# Redesigning a nanobody against muscle fatty acid-binding protein

The nanobody covers a surface of muscle fatty acid-binding protein where short helices meet neighbouring strands and loops. Its framework rests against one helix and a nearby turn, while its third complementarity-determining region (CDR3) reaches both nonpolar side chains and strand backbone. All structures and binding outcomes here are computed predictions, untested by experiment.

Target sequence: MEFVGKKYKMTSSENFDEFMKTIGVGLITRKAANAVTPTVELRKDGDEYNLVTSSTFKTTEMKFKPGEEFEEDRADGAKVKSVCTFEGNTLKQVQKAPDGLEVTYVREFGPEEMKAVMTAKDVTCTRVYKVQ

Starting nanobody: EVQLVESGGGVVQPGRSLRLSCAASGFTLSDSDMHWVRQAPGKGLEWIGNIKSDGSTNYNPSLKSLVTISRDDSTNTLYLQMNSLRAEDTAIYYCAKVRDAKNASDINAFLAYWGKGTLVTVSS

Computed backbone of the complex, before any changes:
């Protein structure tokens, strides 16, 4: 995978505030999130992947093995279950909460850009990141 | 429970300095990454800077020469020192605690507790 180890910094974000509202993120937190431009890097160690997201506020990691369910923290502190799979250079993630909310992430890694499309209910957010 | 209370706001003349306080309770301040953020009337939220648990600080490059963030662990209080204030520094100032998250997707910037804010008005 040629995109493993590349750092992608966000350059555009469409409909992110509405997406965050839809998944239950509070107003002040949404304001802070809209003000930062995170950097994303996918790392690989054996058969485990680690999606590293860095921002002004913190750096987080999402560790996973393709096709295997794992637990993650949602922005409001709730525990949710996710499965990540690869289709070529595209990382697909389905996140399911106990309350029935389902969030889908589609991250397409290219040589110059990564495009992330996030969907919850009927709301879609598109964020584009450029290779550093 | 986690509580953050900002104080020290008020009306100040241009060119003056002002120190804001953020009293924290329900957690140990030095175990957390703490942030200062402001919102001017009719504007979006602007990040000022942070102080990490190890004491290191980072600042918004446009404000770096004008502000200093510090904390007093014995009183569990966070401070924002602002110098050479101008009318454009008029805003509500907030302190925020970032909640730790384990194994999280790229929405991690959203895990925070916020204070109620303190108003600073720079006016002659």
């Amino acid at each position: 995978m040629e995109f493993v180890g590349k750092k992608y910094k966000m350059t555009s974000s469409e409909n992110f505030d509405e997406f965050m509202k839809t998944i239950g993120v509070g107003l002040i937190t949404r304001k802070a999130a809209n003000a930062v431009t995170p950097t994303v890097e996918l790392r690989k160690d054996g058969d485990e992947y680690n999606l590293v997201t860095s921002s002004t506020f913190k750096t987080t990691e999402m560790k996973f093995k393709p096709g295997e369910e794992f637990e993650e923290d949602r922005a409001d502190g709730a525990k949710v279950k996710s499965v990540c799979t690869f289709e070529g250079n595209t990382l697909k993630q389905v996140q399911k909460a106990p309350d029935g909310l389902e969030v889908t992430y589609v991250r397409e890694f290219g040589p110059e850009e990564m495009k992330a499309v996030m969907t919850a209910k009927d709301v879609t957010c598109t964020r584009v990141y450029k290779v550093q | 429970e986690v509580q953050l209370v900002e104080s020290g706001g008020g009306v100040v003349q241009p060119g003056r300095s002002l120190r804001l306080s953020c009293a924290a309770s329900g957690f140990t301040l030095s175990d957390s990454d703490m942030h200062w953020v402001r919102q001017a009337p009719g504007k979006g939220l602007e990040w000022i800077g942070n102080i990490k648990s190890d004491g290191s600080t980072n600042y918004n490059p446009s404000l770096k020469s004008l502000v200093t963030i510090s904390r007093d662990d014995s009183t569990n209080t966070l401070y924002l020192q602002m110098n050479s204030l101008r009318a454009e520094d008029t805003a509500i100032y907030y302190c925020a605690k970032v909640r730790d998250a384990k194994n999280a997707s790229d929405i991690n910037a959203f895990l925070a507790y916020w204070g109620k804010g303190t108003l600073v008005t720079v006016s002659s």

Numbering is sequential along each chain and follows no antibody scheme. Residues belong to the binder unless identified as the target's. Each variant is made from, and compared with, the working design, meaning the best so far.

1. Predicted affinity for Ser105→Pro/Ala112→Pro is reduced. The backbone of Ser105 hydrogen-bonds to target Glu72, whereas Ala112 only grazes target Thr29. The variant has no reliable modelled pose. Proline lacks an amide hydrogen and restricts backbone rotation, so either substitution could disturb the shape of CDR3.

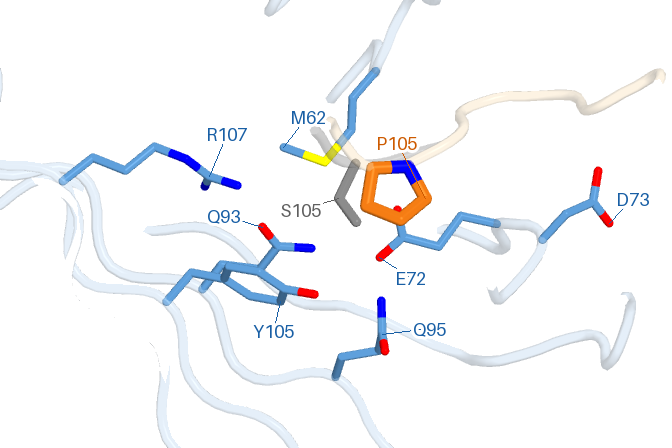
Ser105→Pro near target Met62, Glu72 and Asp73, with the old side chain gray, the new one orange and target residues blue. Dashes in these pictures mark polar contacts in a single prediction; some don't hold up in repeat predictions, and the text doesn't count them.

2. With Asn103→Trp/Asp106→Ala, the binder is expected to bind less strongly. The Asn103 side chain hydrogen-bonds to the backbone of target Lys63 and Glu71, and Asp106 rests against target Thr53. The new contacts are uncertain, but tryptophan may crowd the first site while alanine leaves the second underfilled.

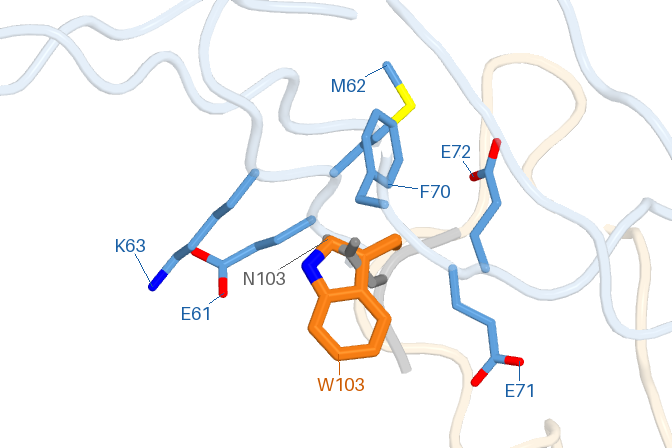
Asn103→Trp beside target Met62, Lys63 and Glu71.

3. The Ser105→Leu/Asp106→Phe/Leu111→Trp variant is predicted to bind less tightly than the working design. The original residues meet target Glu72, Thr53 and Ala75, respectively. Every replacement adds hydrophobic bulk, but without a dependable structure the loss cannot be traced to any one of them.

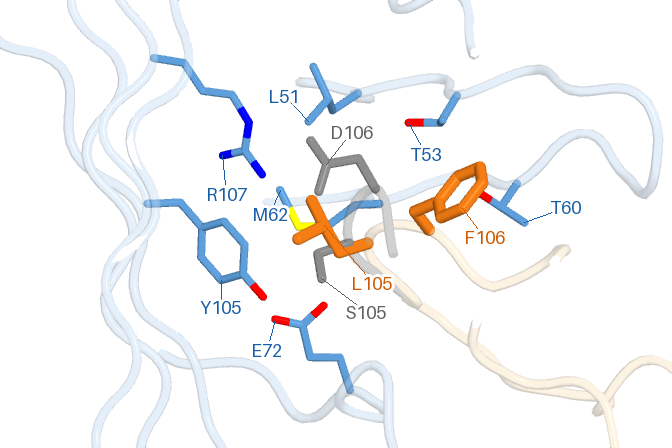
Ser105→Leu/Asp106→Phe among target Leu51, Thr53, Thr60 and Glu72.

4. Computed affinity for Asn103→Ala/Ile107→Gly is essentially unaltered. Alanine gives up the hydrogen bonds to target Lys63, Glu71 and Asp73, and glycine loses the packing against target Phe16, Phe19 and Ile23. Both touch the target only lightly, so the contacts do not explain this tolerance. Neither substitution is retained.

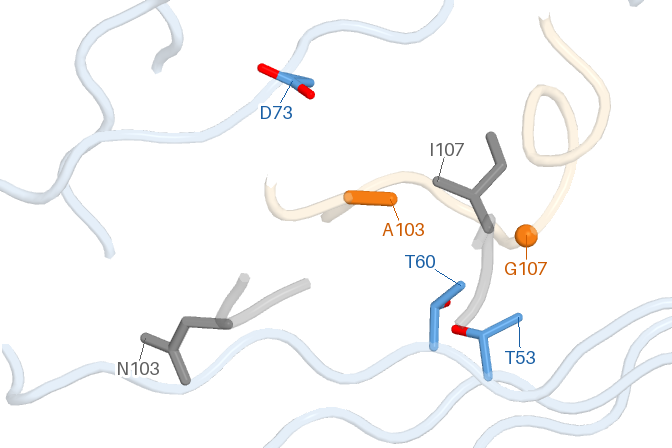
Asn103→Ala/Ile107→Gly near target Thr53, Thr60 and Asp73, with the old binder superimposed on the new pose.

5. Given Asp100→Trp/Ala104→Leu, the nanobody is predicted to bind far less strongly. Asp100 only brushes target Lys58, but Ala104 pairs backbone to backbone with target Glu61. Such pairing brings the chains close and may leave little room for leucine. The variant cannot be placed reliably, however, and tryptophan may also contribute.

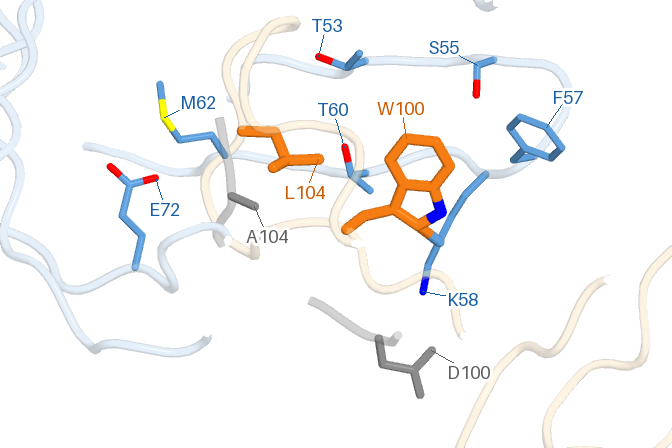
Asp100→Trp/Ala104→Leu with target Phe57, Lys58, Thr60 and Met62.

6. The Asp33→Tyr/Ala101→Gly/Asn108→Leu variant is expected to bind about as well as the working design. Tyr33, in CDR1, finds no steady partner, and Gly101 and Leu108 skim the target much as their predecessors do. Elsewhere, Asp106 gains a salt bridge to target Arg127, while Ala104 loses its bond to target Glu61. Gains and losses may cancel, and the working design stays unchanged.

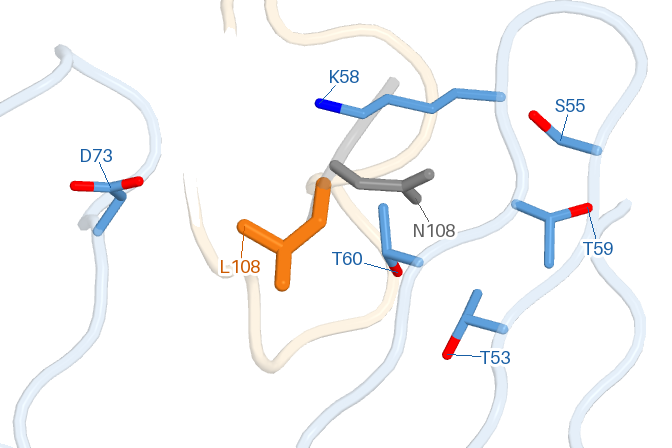
Asn108→Leu near target Lys58, Thr60 and Asp73.

7. Modelled affinity for His35→Trp/Phe110→His is compromised. His35, in CDR1, lies against target Phe57, and Phe110 against target Phe16 and Ala33 on the helices. No trustworthy pose emerges. Histidine may be too polar for that helical patch, or tryptophan too large at position 35.

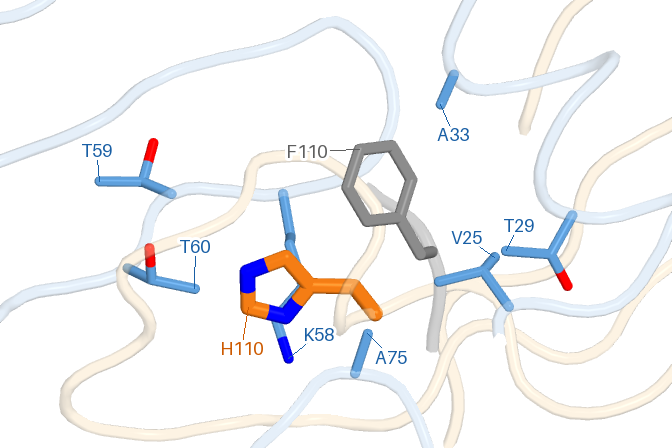
Phe110→His near target Val25, Thr29 and Ala33, overlaid on the earlier pose.

8. With Ser105→Tyr/Asp106→Trp, the binder is predicted to bind more strongly. Tyr105 keeps the backbone hydrogen bond to target Glu72 and adds packing against the target's own Tyr105 and Met118. Where aspartate meets only target Thr53, Trp106 also reaches target Phe16, Ala33, Val36, Pro38 and Thr60. The rings probably fill largely nonpolar space, outweighing losses such as the contact of framework Gln39 with target Lys31. Both substitutions enter the working design.

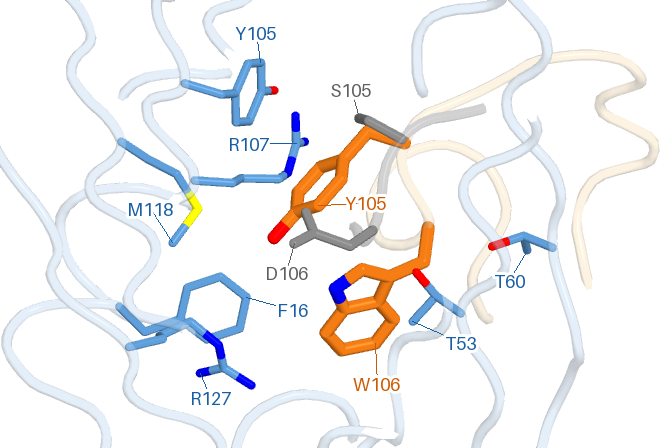
Ser105→Tyr/Asp106→Trp among target Phe16, Thr53, Tyr105 and Met118.

9. The His35→Phe/Asn103→Trp/Phe110→Gln variant is expected to bind far less tightly than the working design. His35 now hydrogen-bonds to the backbone of target Phe57, which a phenylalanine side chain cannot do. Asn103 still holds the backbone of target Lys63 and Glu71, and Phe110 contacts target Ala32, Ala33 and Phe57. The new geometry is unresolved, but both polar and nonpolar contacts plausibly suffer.

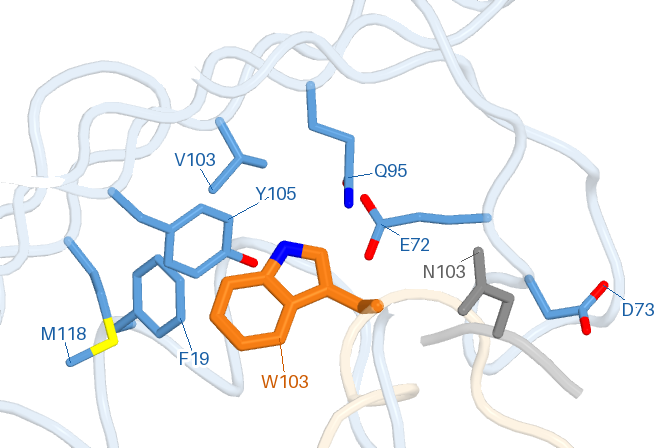
Asn103→Trp near target Glu72, Asp73 and Gln95, overlaid on the earlier pose.

10. Predicted affinity for Asn103→Lys/Ala104→His/Tyr105→Leu is sharply reduced. The backbone of this segment hydrogen-bonds to target Asp73, Glu61 and Glu72, respectively. Longer side chains at 103 and 104 may displace it, and leucine may not reproduce the ring's packing against target Tyr105 and Met118. No reliable structure separates these possibilities.

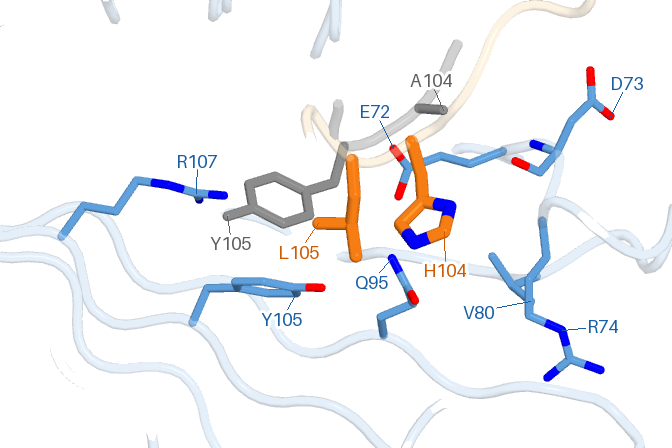
Ala104→His/Tyr105→Leu beside target Glu72, Asp73, Arg74 and Tyr105.

11. Given Arg99→Tyr/Lys102→Arg/Ile107→Val, the nanobody is expected to bind much less strongly. Arg99 hydrogen-bonds to the backbone of target Ala75, the Lys102 backbone bonds to target Asp73, and Ile107 touches target Phe16 and Met20. Although the changes at 102 and 107 are chemically conservative, the variant has no convincing pose, and the blame cannot be assigned to tyrosine alone.

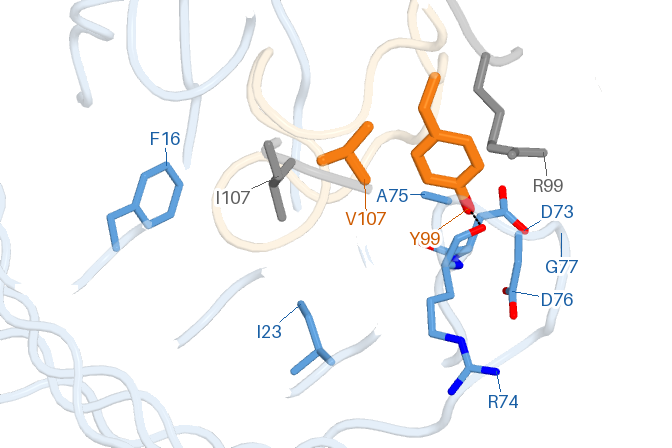
Arg99→Tyr/Ile107→Val with target Phe16, Ile23, Ala75 and Asp76.

12. The Ala101→Leu/Ile107→Trp variant is predicted to bind less tightly than the working design. Ala101 sits against target Asp73, and Ile107 against target Phe16 and Met20. The replacements cannot be located with confidence; perhaps the loop, as it stands, does not accommodate their extra volume.

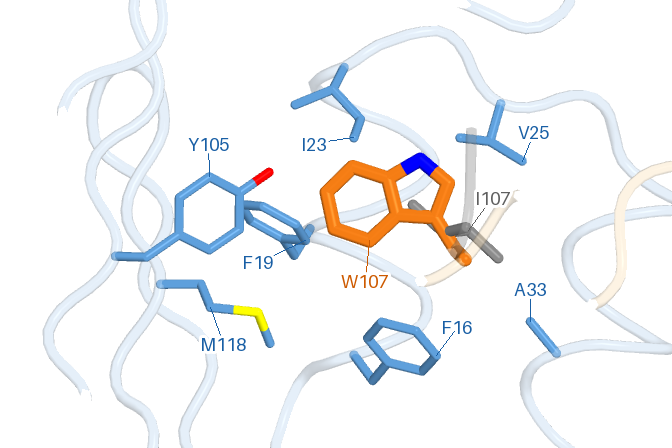
Ile107→Trp among target Phe16, Phe19, Ile23 and Val25.

13. Computed affinity for Ala104→Ser/Ile107→Trp is severely compromised. Tryptophan again replaces the isoleucine beside target Phe16 and Met20, while serine adds a hydroxyl at the backbone pairing with target Glu61. The loss is greater than in variant 12, hinting that position 104 resists even small changes, though the variants also differ at 101 and neither has a secure pose.

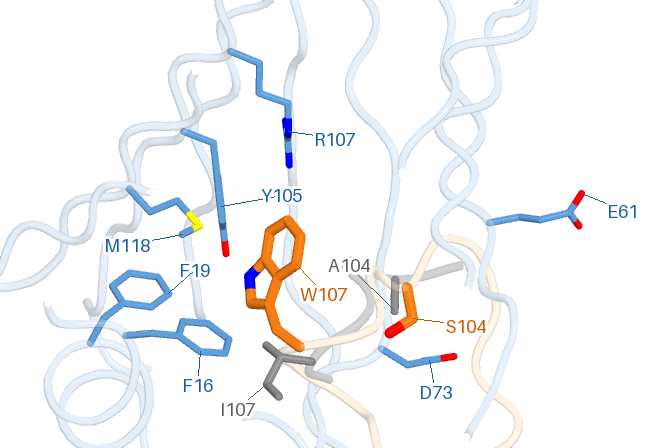
Ala104→Ser/Ile107→Trp with target Phe16, Phe19, Glu61 and Asp73.

14. With Ala101→Lys/Lys102→Val, the binder is predicted to bind far less strongly. Both original residues engage target Asp73, Ala101 by packing and Lys102 through its backbone. Net charge is preserved, so the position of the charge or valine's effect on the backbone may matter. The model is too uncertain to decide.

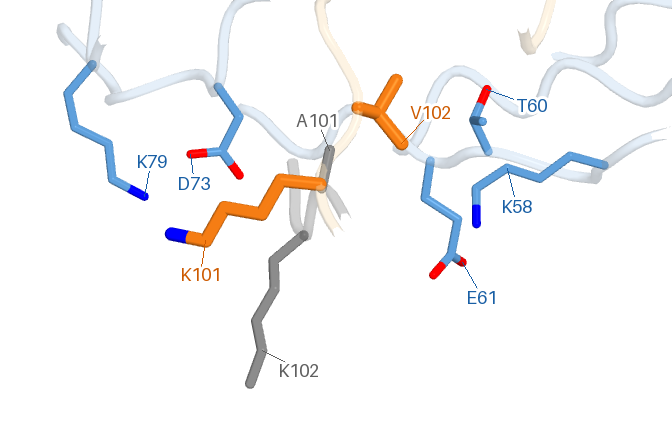
Ala101→Lys/Lys102→Val near target Lys58, Glu61 and Asp73, overlaid on the earlier pose.

15. The Ala101→Leu/Ile107→Trp/Asn108→Phe variant is expected to bind far more tightly than the working design. The pose shifts, though Leu101 stays against target Asp73. Whereas Asn108 contacts target Arg74 and Ala75, Phe108 nestles among target Phe16, Met20, Val25, Thr29, Ala33 and Ala75, taking over the patch held by Ile107. Trp107 instead meets target Ala32, Ala33, Val36, Ser55, Phe57 and Lys58, and His35 loses contact with target Phe57. Only Phe108 distinguishes this sequence from variant 12, so it is decisive in this background, probably by filling the hydrophobic patch while tryptophan settles elsewhere. All three substitutions are carried forward.

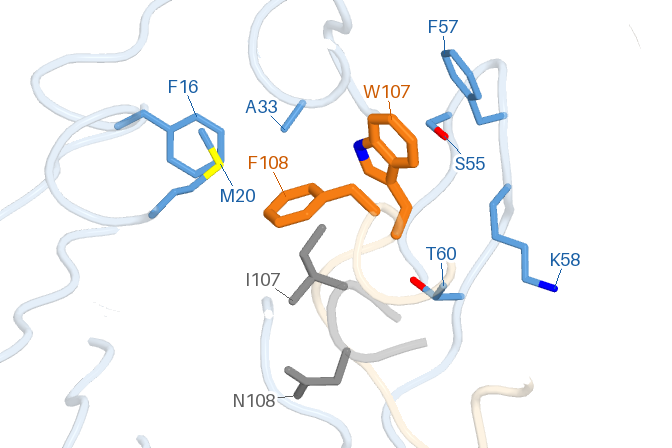
Ile107→Trp/Asn108→Phe among target Phe16, Met20, Ala33 and Phe57, with the old binder superimposed on the new pose.

16. Modelled affinity for Lys102→Asn/Ala104→Leu/Leu111→Ile is greatly reduced. The binder shifts again. Position 102 loses its backbone hydrogen bond to target Asp73, position 104 loses its bonds to target Thr60 and Glu61, and position 111 moves from target Thr29 to target Phe57. His35 regains its packing, but this apparently cannot compensate for the loosened hold on the strands.

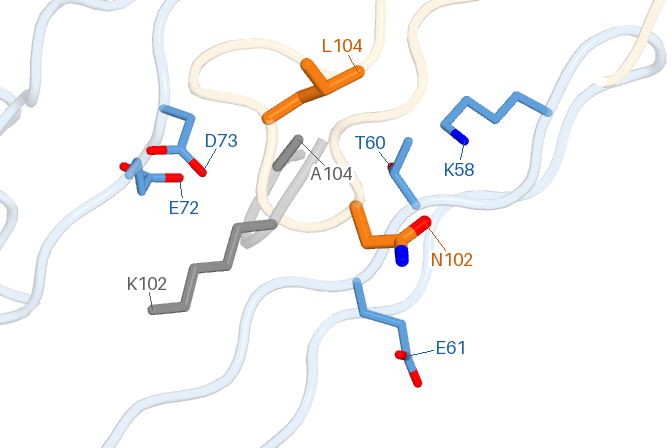
Lys102→Asn/Ala104→Leu beside target Thr60, Glu61 and Asp73.

17. Given Leu101→Trp/Asn103→Arg/Leu111→His, the nanobody is expected to bind much less strongly. Leu101 and Leu111 rest on target Asp73 and Thr29, while Asn103 lies against target Met62 and bonds to target Lys63, Glu71 and Asp73. With no dependable pose, crowding at 101 or 103 and added polarity at 111 all remain possible causes.

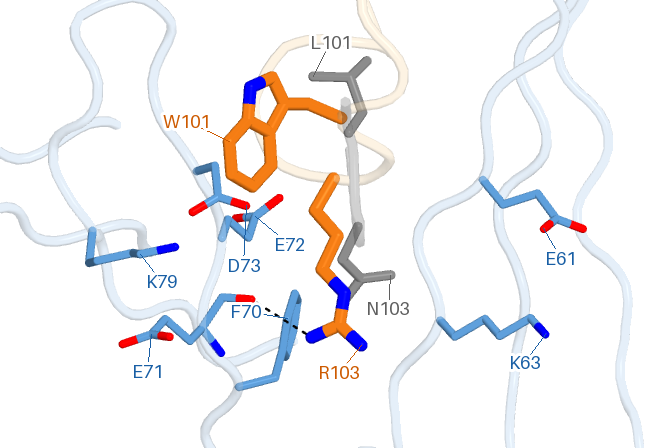
Leu101→Trp/Asn103→Arg near target Lys63, Glu71 and Asp73.

18. The Arg99→Ile/Phe108→Val variant is predicted to bind far less tightly than the working design. Arg99 now hydrogen-bonds to the backbone of target Asp76 and leans on target Gly77. An isoleucine side chain cannot form that bond, and valine is probably too short to span target Phe16, Met20 and Ala33 as Phe108 does. The new arrangement is uncertain, and either change could be responsible.

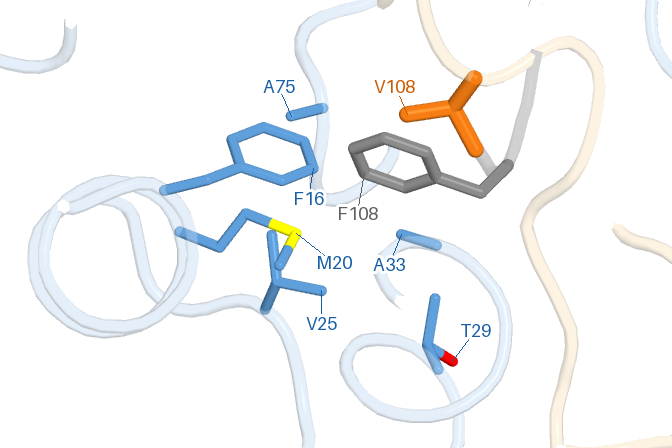
Phe108→Val among target Phe16, Met20, Val25 and Ala33, overlaid on the earlier pose.

The best design overall is variant 15, which carries Ala101→Leu/Ser105→Tyr/Asp106→Trp/Ile107→Trp/Asn108→Phe. It is predicted to bind far more tightly than the starting nanobody, with moderate confidence in the modelled interface.

Final sequence: EVQLVESGGGVVQPGRSLRLSCAASGFTLSDSDMHWVRQAPGKGLEWIGNIKSDGSTNYNPSLKSLVTISRDDSTNTLYLQMNSLRAEDTAIYYCAKVRDLKNAYWWFAFLAYWGKGTLVTVSS

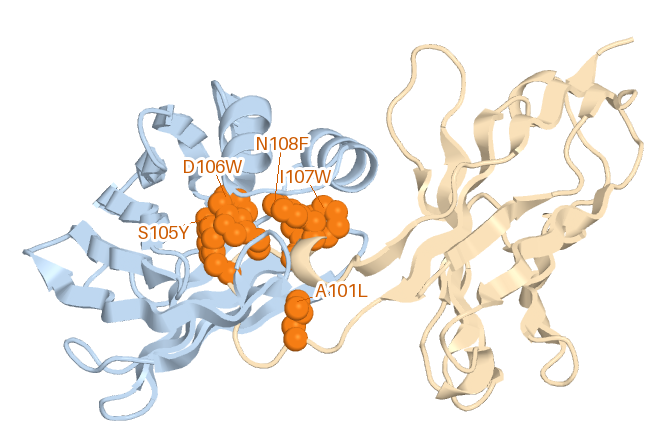
The final complex, with the target pale blue, the binder pale orange and side chains that differ from the start as orange spheres.

Against this target, the predictions favor a run of aromatic side chains at CDR3 positions 105 to 108. In the final pose, Tyr105 contacts target Val40, Leu51 and Arg107 and hydrogen-bonds to target Tyr129. Trp106 lies against target Phe16, Phe19 and Met118 and hydrogen-bonds to target Tyr105. Trp107 bridges target Ala33 and Phe57, but is favored only alongside Phe108, which covers the nonpolar face of the helices. Around this core, Phe110 meets target Phe57, while Leu111 and framework Leu45, Tyr94 and Trp114 supply hydrophobic packing along the target helix bearing Ile28 and Thr29.

The predictions also favor preserving the preceding hydrogen-bonding segment, with Arg99, Lys102, a compact residue at 103 and alanine at 104. They argue against large side chains at 103, anything bigger than alanine at 104, prolines at 105 and 112, a small residue at 108 within the aromatic run, and polar replacements for Phe110. Because these substitutions occur only in combinations, each caution remains an inference.